Mutating a minibinder against a DUF309 protein

The target is a DUF309 domain-containing protein from Gammaproteobacteria.

Target sequence: MSNPPVDEIYKNVPGDGSPDWEHTFYGHLSEYGEWDIEKFWIFHKALIEVGMLVKEGTSVDRNLAYALLYIQHGVLVHISSHFNSRVSWKFESIDDEELRDYAERFQLAILGAISGDIVPESSFDLINPLIK

Starting binder sequence: MRKFKSEEEFREYVAEKVLIEVTLFSDIIDDDIKEELVEIVLAKKPETVREFLRDLREEVLKAARRELRKR

Structure prediction before any mutation:
Amino acid sequence: MSNPPVDEIYKNVPGDGSPDWEHTFYGHLSEYGEWDIEKFWIFHKALIEVGMLVKEGTSVDRNLAYALLYIQHGVLVHISSHFNSRVSWKFESIDDEELRDYAERFQLAILGAISGDIVPESSFDLINPLIK
Amino acid sequence: MRKFKSEEEFREYVAEKVLIEVTLFSDIIDDDIKEELVEIVLAKKPETVREFLRDLREEVLKAARRELRKR
């Protein structure tokens, strides 16, 4: 039985084998070094939906937890590199303030996907347009 | 799948990803180890970016563990 938000998360892991890899948030980031906002919101929505399943009592599968940590690691090292003056690489199409806002949304959603503690969209200025 | 015009372009991409991946271990992975990581991963002859990235993460963690054991 398919679970679309869980499937979306797995598609972001390089070893999964999905043909959709480069169209995912982390796949695109990995291949092209770009923070694609539309793909981010798709991934973020999947995180929120997984968090809702956990809040409703669904346990976190070990493979899913590993996938989330794998993606979190990769995203955070790119964000860290952007702000590290000793690293020559930076995101080119997103400014520092904007990236900090997305980083906050990313981290809280990752934690929510595991804990089931989902911060409401109304708590943020930067709102996911794919969530009502 | 991202395509590269030359082995040099791919090598530059690999070096860039090594710099990014080692950021969390910057206190223990120096420039010599970064260059070694590039060569180790290229020696595996990855056919795709996905295969390369998977191998890179493993090699960075292995290098970090090795350096920590020296302490």

All structures and effects on binding described here are computed predictions, not measurements.

Step 1. Q: What do the binder mutations K17->W, T23->A and R54->W do together? A: The modelled interaction gets weaker, so the starting design remains the parent. In its first helix, K17 hydrogen-bonds to target H78 and the backbone of target S30, and T23 to target S81; R54, in the third helix, only grazes target Y70. The variant cannot be placed reliably. Losing those polar side chains or adding bulky tryptophans could be responsible.

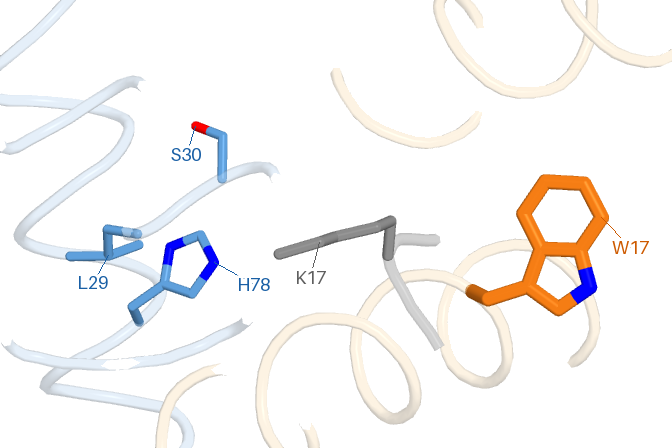
K17->W overlaid on the parent's pose, with the old side chain gray, the new one orange and target L29, S30 and H78 blue. Each close-up shows one of several predicted models, with close polar atoms joined by dashes; the text follows the consensus of the predictions, so the two can differ.

Step 2. Q: How does I20->S, in the binder's first helix, fare? A: It ranks lower than the parent and is dropped. I20 rests against target V77, H78, S81 and W89, whereas the serine variant has no dependable placement. A small polar side chain probably cannot cover this partly hydrophobic patch.

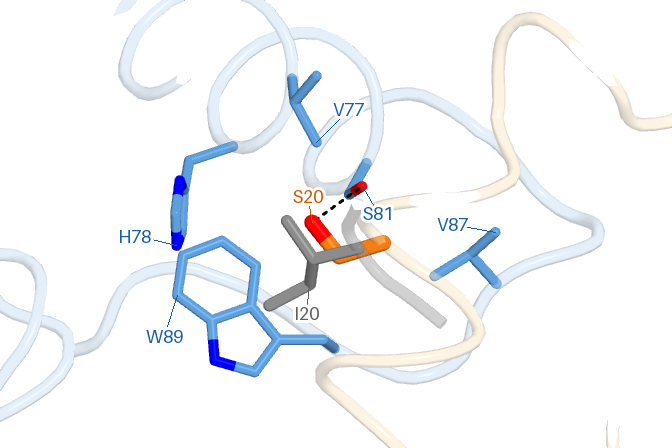
I20->S beside target V77, H78, S81, V87 and W89.

Step 3. Q: What follows from combining E21->S, R54->L and R57->E? A: The variant comes out behind in the prediction, and the parent stays. Binder E21 and R54 hardly reach the target, but R57, in the third helix, hydrogen-bonds to target Y26 and the Y70 backbone and lies against Y70 and H73. Reversing its charge is the likeliest cause, though the mutations are not separated and the new pose is uncertain.

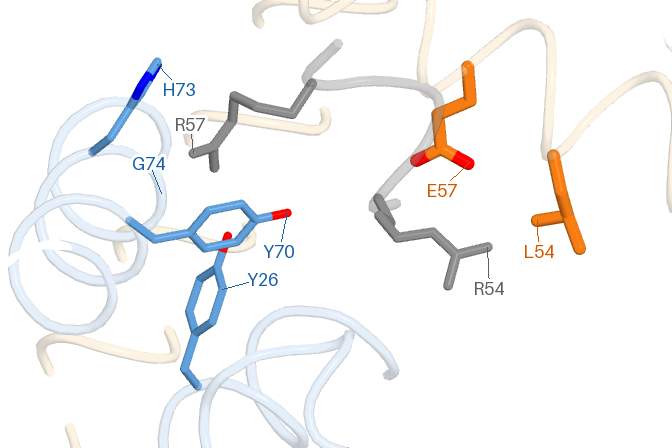
R57->E and R54->L overlaid on the parent's pose, with target Y26, Y70, H73 and G74.

Step 4. Q: What is the effect of E47->K, in a binder loop? A: The modelled interaction gets much stronger, and this variant becomes the parent. Neither residue contacts the target consistently. Elsewhere, binder R2 and Y13 rearrange their hydrogen bonds along target S30, E31 and Y32, and binder L53 meets target E31. A more positive binder may suit the acidic residues of this site, but direct contacts do not explain the gain.

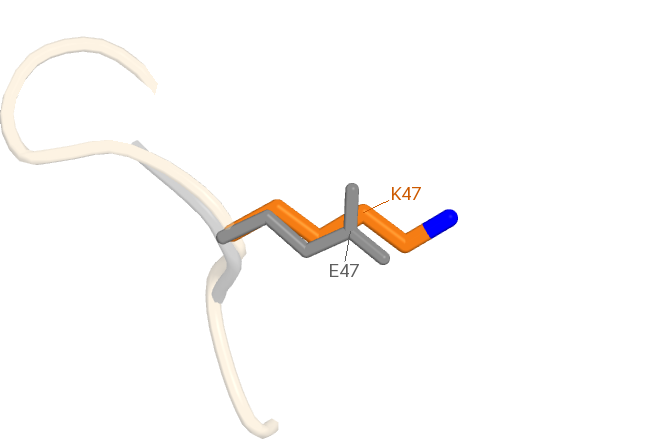
E47->K, with no target residue near enough to be drawn.

Step 5. Q: Where does the pair V22->T and V49->A rank? A: It ranks higher, and both mutations are carried forward. Binder position 22, in the first helix, has no lasting target contact in either form. In the third helix, V49 lay against target E31, while A49 meets target W21, and binder Y13 now rests on E31. The smaller side chain may let the helix settle better, but the credit belongs to the pair.

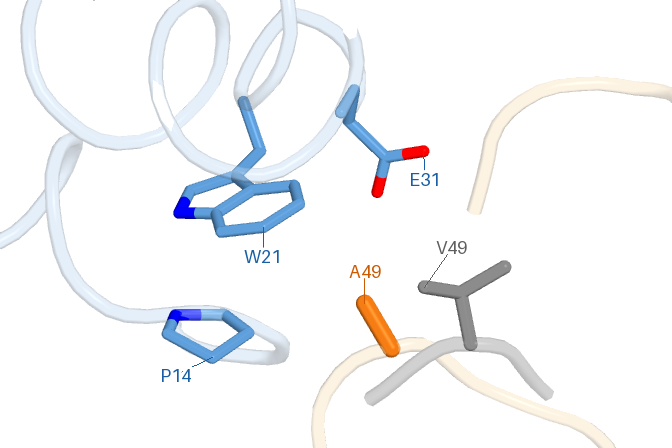
V49->A near target P14, W21 and E31, with the earlier binder overlaid on the new pose.

Step 6. Q: What happens with I20->L? A: The modelled interaction gets much weaker, so isoleucine stays. Leucine still touches target V77, H78 and W89, but the backbone hydrogen bond to target S81 disappears. Although binder L19 gains contact with target V87, binder K17, T23 and S26 lose links to target H78, N84 and R86, respectively. Leucine's different branching probably shifts the helix, suggesting that shape matters here as well as hydrophobicity.

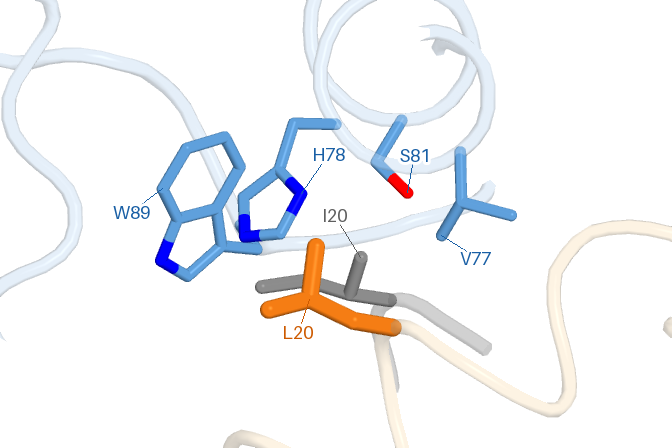
I20->L among target V77, H78, S81 and W89.

Step 7. Q: How does K17->N compare with the parent? A: It comes out far behind in the prediction and is discarded. The binder's lysine connects the target's S30 backbone and H78; with asparagine, no trustworthy arrangement emerges. Asparagine can donate hydrogen bonds too, but it probably lacks the reach or charge for this site.

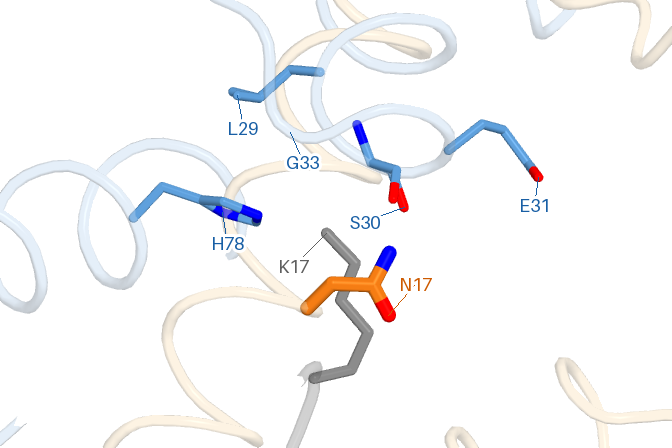
K17->N overlaid on the parent's pose, with target L29, S30, E31, G33 and H78.

Step 8. Q: What does R2->L do in the binder's N-terminal loop? A: It ranks far lower, and the parent is kept. R2 lies along target E31 and Y32 and forms backbone-mediated hydrogen bonds with E31. The leucine variant's position on the target is unresolved. Its side chain offers neither hydrogen bonding nor positive charge, which plausibly matters beside a glutamate.

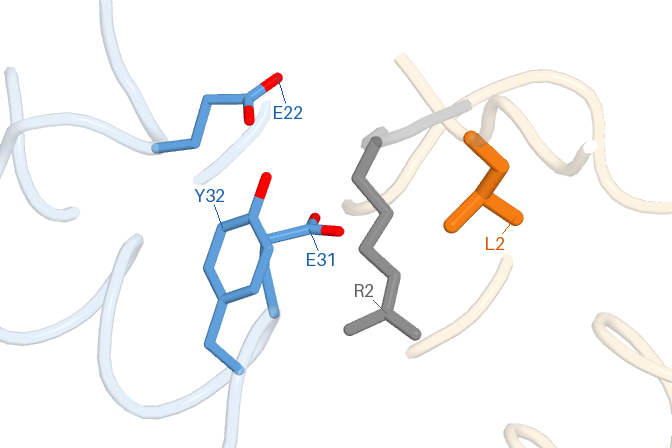
R2->L overlaid on the parent's pose, with target E22, E31 and Y32.

Step 9. Q: What does R2->Y do at the same position? A: The modelled interaction gets weaker, so arginine remains. Tyrosine touches and hydrogen-bonds to target E31, and binder S26 gains a backbone hydrogen bond to target R86. However, the backbone-mediated bonds with E31 and the contact with target Y32 are gone. A polar aromatic residue seems to replace only part of arginine's role.

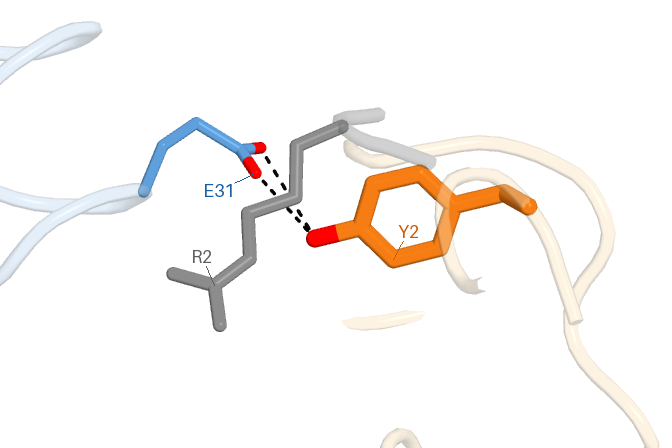
R2->Y beside target E31, with the earlier binder overlaid on the new pose.

Step 10. Q: How does the prediction respond to E21->K in the first helix? A: The variant ranks far lower and is set aside. In this parent, binder E21 hydrogen-bonds to target H73, while the lysine variant cannot be positioned with confidence. Glutamate can accept a hydrogen bond from histidine and a charged lysine cannot, which may explain the drop. Added positive charge is evidently not favored everywhere.

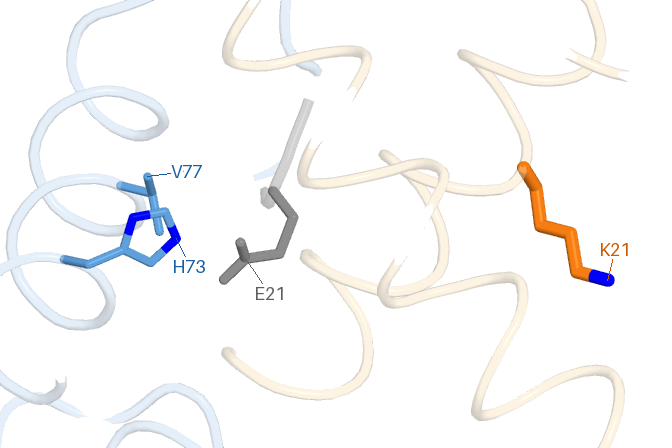
E21->K overlaid on the parent's pose, with target H73 and V77.

Step 11. Q: What comes of E16->D, S26->D and V41->L together? A: The variant comes out ahead in the prediction and becomes the parent. Binder D16 keeps the contact with target W89, and binder loop residue D26 keeps the hydrogen bond to target N84 and the contact with R86. Position 41, in the second helix, makes no persistent target contact. Binder K17, I20 and E21 gain packing against target S30, S81 and H73, respectively. Aspartate may complement the positive R86, but no single mutation can be credited.

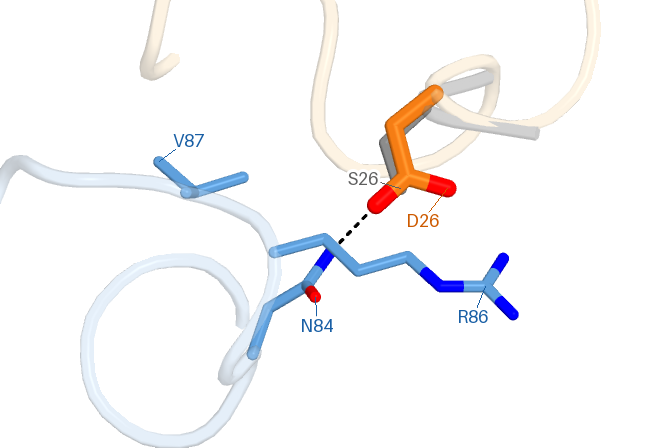
S26->D beside target N84, R86 and V87.

Step 12. Q: How does L24->Y, in the loop after the first helix, fare? A: It ranks about level with the parent and is not adopted. Leucine only brushes target S80, whereas tyrosine hydrogen-bonds to it and lies against both S80 and V77. The added contacts bring no evident gain, perhaps because accommodating the ring offsets them.

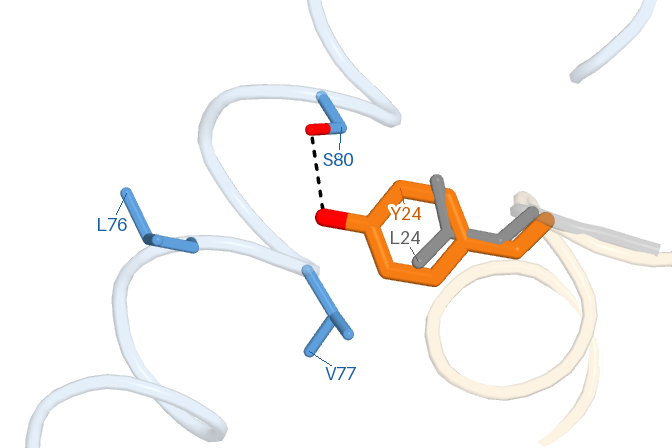
L24->Y near target L76, V77 and S80.

Step 13. Q: What is the result of L19->E with A49->V? A: The modelled interaction gets weaker, and neither is kept. Binder position 19, in the first helix, only skims the target either way. Position 49 trades target W21 for E31, while binder T48 loses target D16 and binder L53 loses target P14 and W21. This agrees with step 5 in suggesting that alanine seats the third helix better, although neither step isolates it.

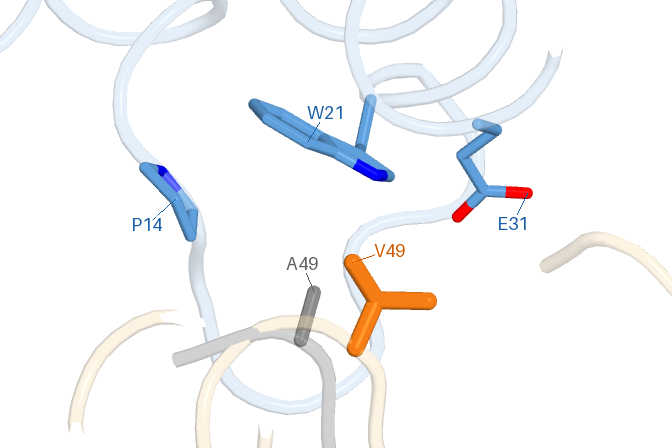
A49->V near target P14, W21 and E31.

Step 14. Q: Where do L19->K and T23->Y leave the design? A: It falls far behind in the prediction, so the parent stands. Binder T23 fits against target V77, S80 and S81 and hydrogen-bonds to N84. Tyrosine retains only the V77 and S80 contacts, and binder D26 also loses its bond to N84. Binder K19 does gain a hydrogen bond to target S88. Crowding by the ring is a reasonable explanation, though lysine may contribute.

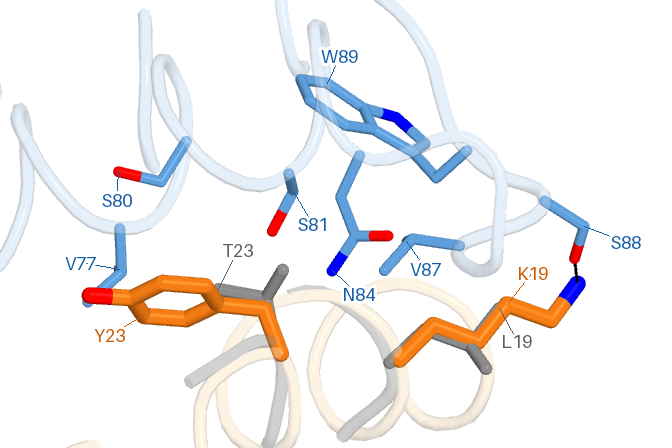
T23->Y and L19->K with target V77, S80, S81, N84, V87, S88 and W89.

Step 15. Q: What do T23->S, D26->S and R50->F do in combination? A: The modelled interaction is about unchanged, and the parent is retained. Binder S23 stays against target S80 and S81, hydrogen-bonding to S80, N84 and the V77 backbone. Binder S26 keeps aspartate's contacts. In the third helix, F50 still touches target P14 but gives up the salt bridge to target D16. Each mutation may be tolerated, or gains and losses may cancel.

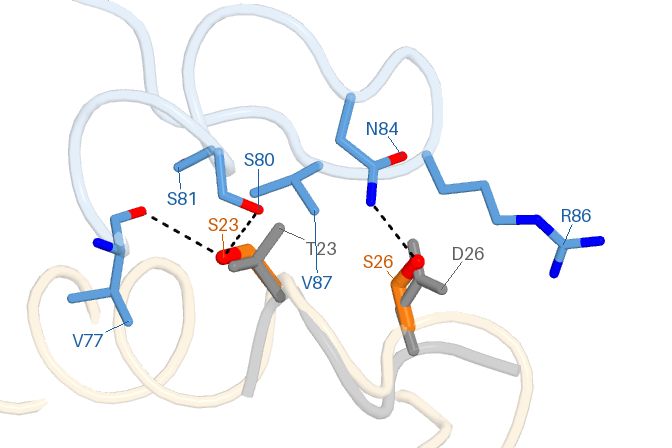
T23->S and D26->S with target V77, S80, S81, N84, R86 and V87.

Step 16. Q: How does Y13->F with L19->A compare? A: The variant roughly ties with the parent in the prediction and is not carried forward. In the binder's first helix, F13 keeps the contact with target E31 but lacks the hydroxyl that bonded to the target's S30 backbone. Binder position 19 remains peripheral. The ring may therefore matter more than its hydroxyl.

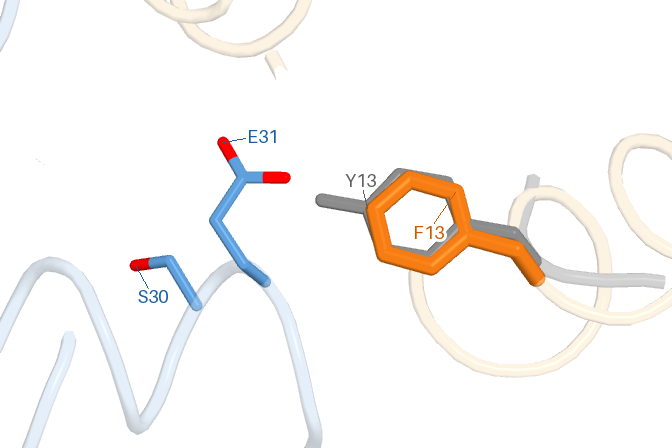
Y13->F beside target S30 and E31.

Step 17. Q: What happens with the binder mutations D16->T, I20->T and L53->F? A: The variant ranks lower and is dropped. T16 still touches target W89, and F53 adds target S30 to its contacts with P14 and W21. T20 keeps most of isoleucine's contacts but no longer reaches target V77. Reduced hydrophobic coverage there would fit step 2, although the other mutations may share the blame.

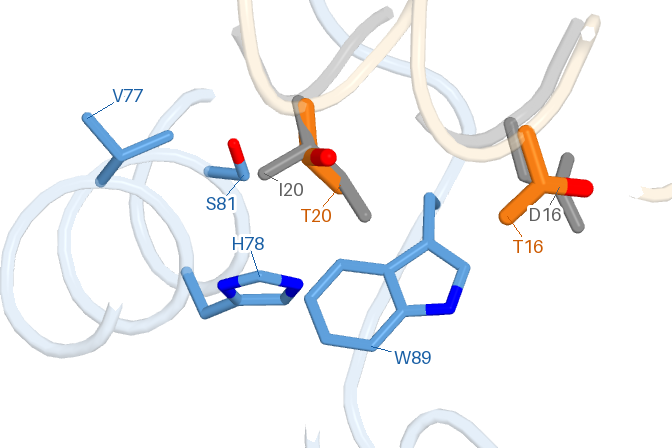
I20->T and D16->T with target V77, H78, S81 and W89.

Step 18. Q: What does the binder mutation D16->E do alone? A: It ranks about the same, so aspartate stays. Both acids rest against target W89, though binder K17 loses its packing against target S30. This reversal suggests that E16->D was not the main source of the gain in step 11.

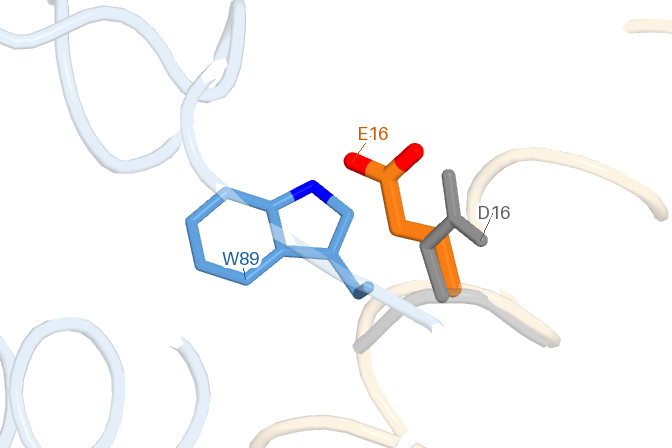
D16->E beside target W89.

Step 19. Q: What is the effect of R50->V? A: The modelled interaction gets much weaker, and arginine is kept. Valine touches target P14 and adds target W21, but the salt bridge to target D16 is lost, as is binder T48's contact with that aspartate. Charge may contribute, yet phenylalanine also lacked the bridge and was tolerated alongside the other mutations of step 15. Side-chain size may therefore matter too.

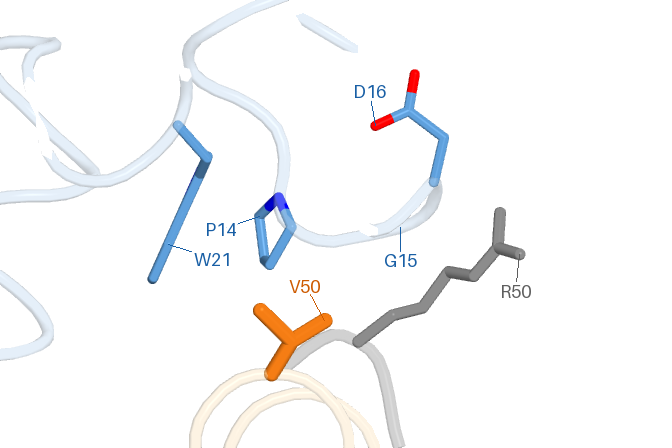
R50->V near target P14, G15, D16 and W21.

The best design overall is the parent from step 11, which ranks far higher than the start in the prediction. It carries E16->D, V22->T, S26->D, V41->L, E47->K and V49->A.

Final binder sequence: MRKFKSEEEFREYVADKVLIETTLFDDIIDDDIKEELVEILLAKKPKTAREFLRDLREEVLKAARRELRKR

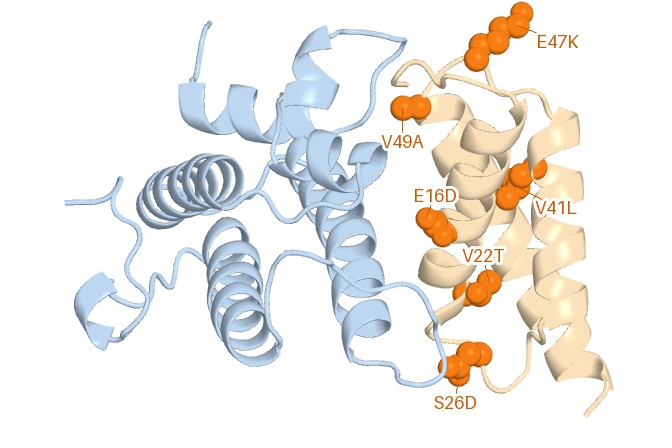
The final complex, with the target pale blue, the binder pale orange and the side chains that differ from the start as orange spheres.

Along the binder's first helix, the predictions favor isoleucine at position 20, against target V77, H78, S81 and W89. Around it, they favor lysine at 17 for target S30 and H78, glutamate at 21 for target H73, and a small hydroxyl-bearing residue at 23 near target S80 and N84. Either acid serves at binder position 16. Tyrosine or phenylalanine appears acceptable at 13, as does aspartate or serine at loop position 26.

Elsewhere on the binder, they favor arginine at 2 for target E31 and Y32, and lysine over glutamate at 47, despite its lack of a stable contact. In the third helix, arginine at 50 suits target P14 and D16, with phenylalanine a possible alternative. Alanine at 49, against target W21, and arginine at 57, against target Y26, Y70 and H73, also appear preferred, though only combined mutations support this.

The predictions disfavor serine or leucine at binder position 20, asparagine at 17, lysine at 21, leucine or tyrosine at 2, and valine at 50. A bulky ring at 23 and an acid at 57 are probably also best avoided.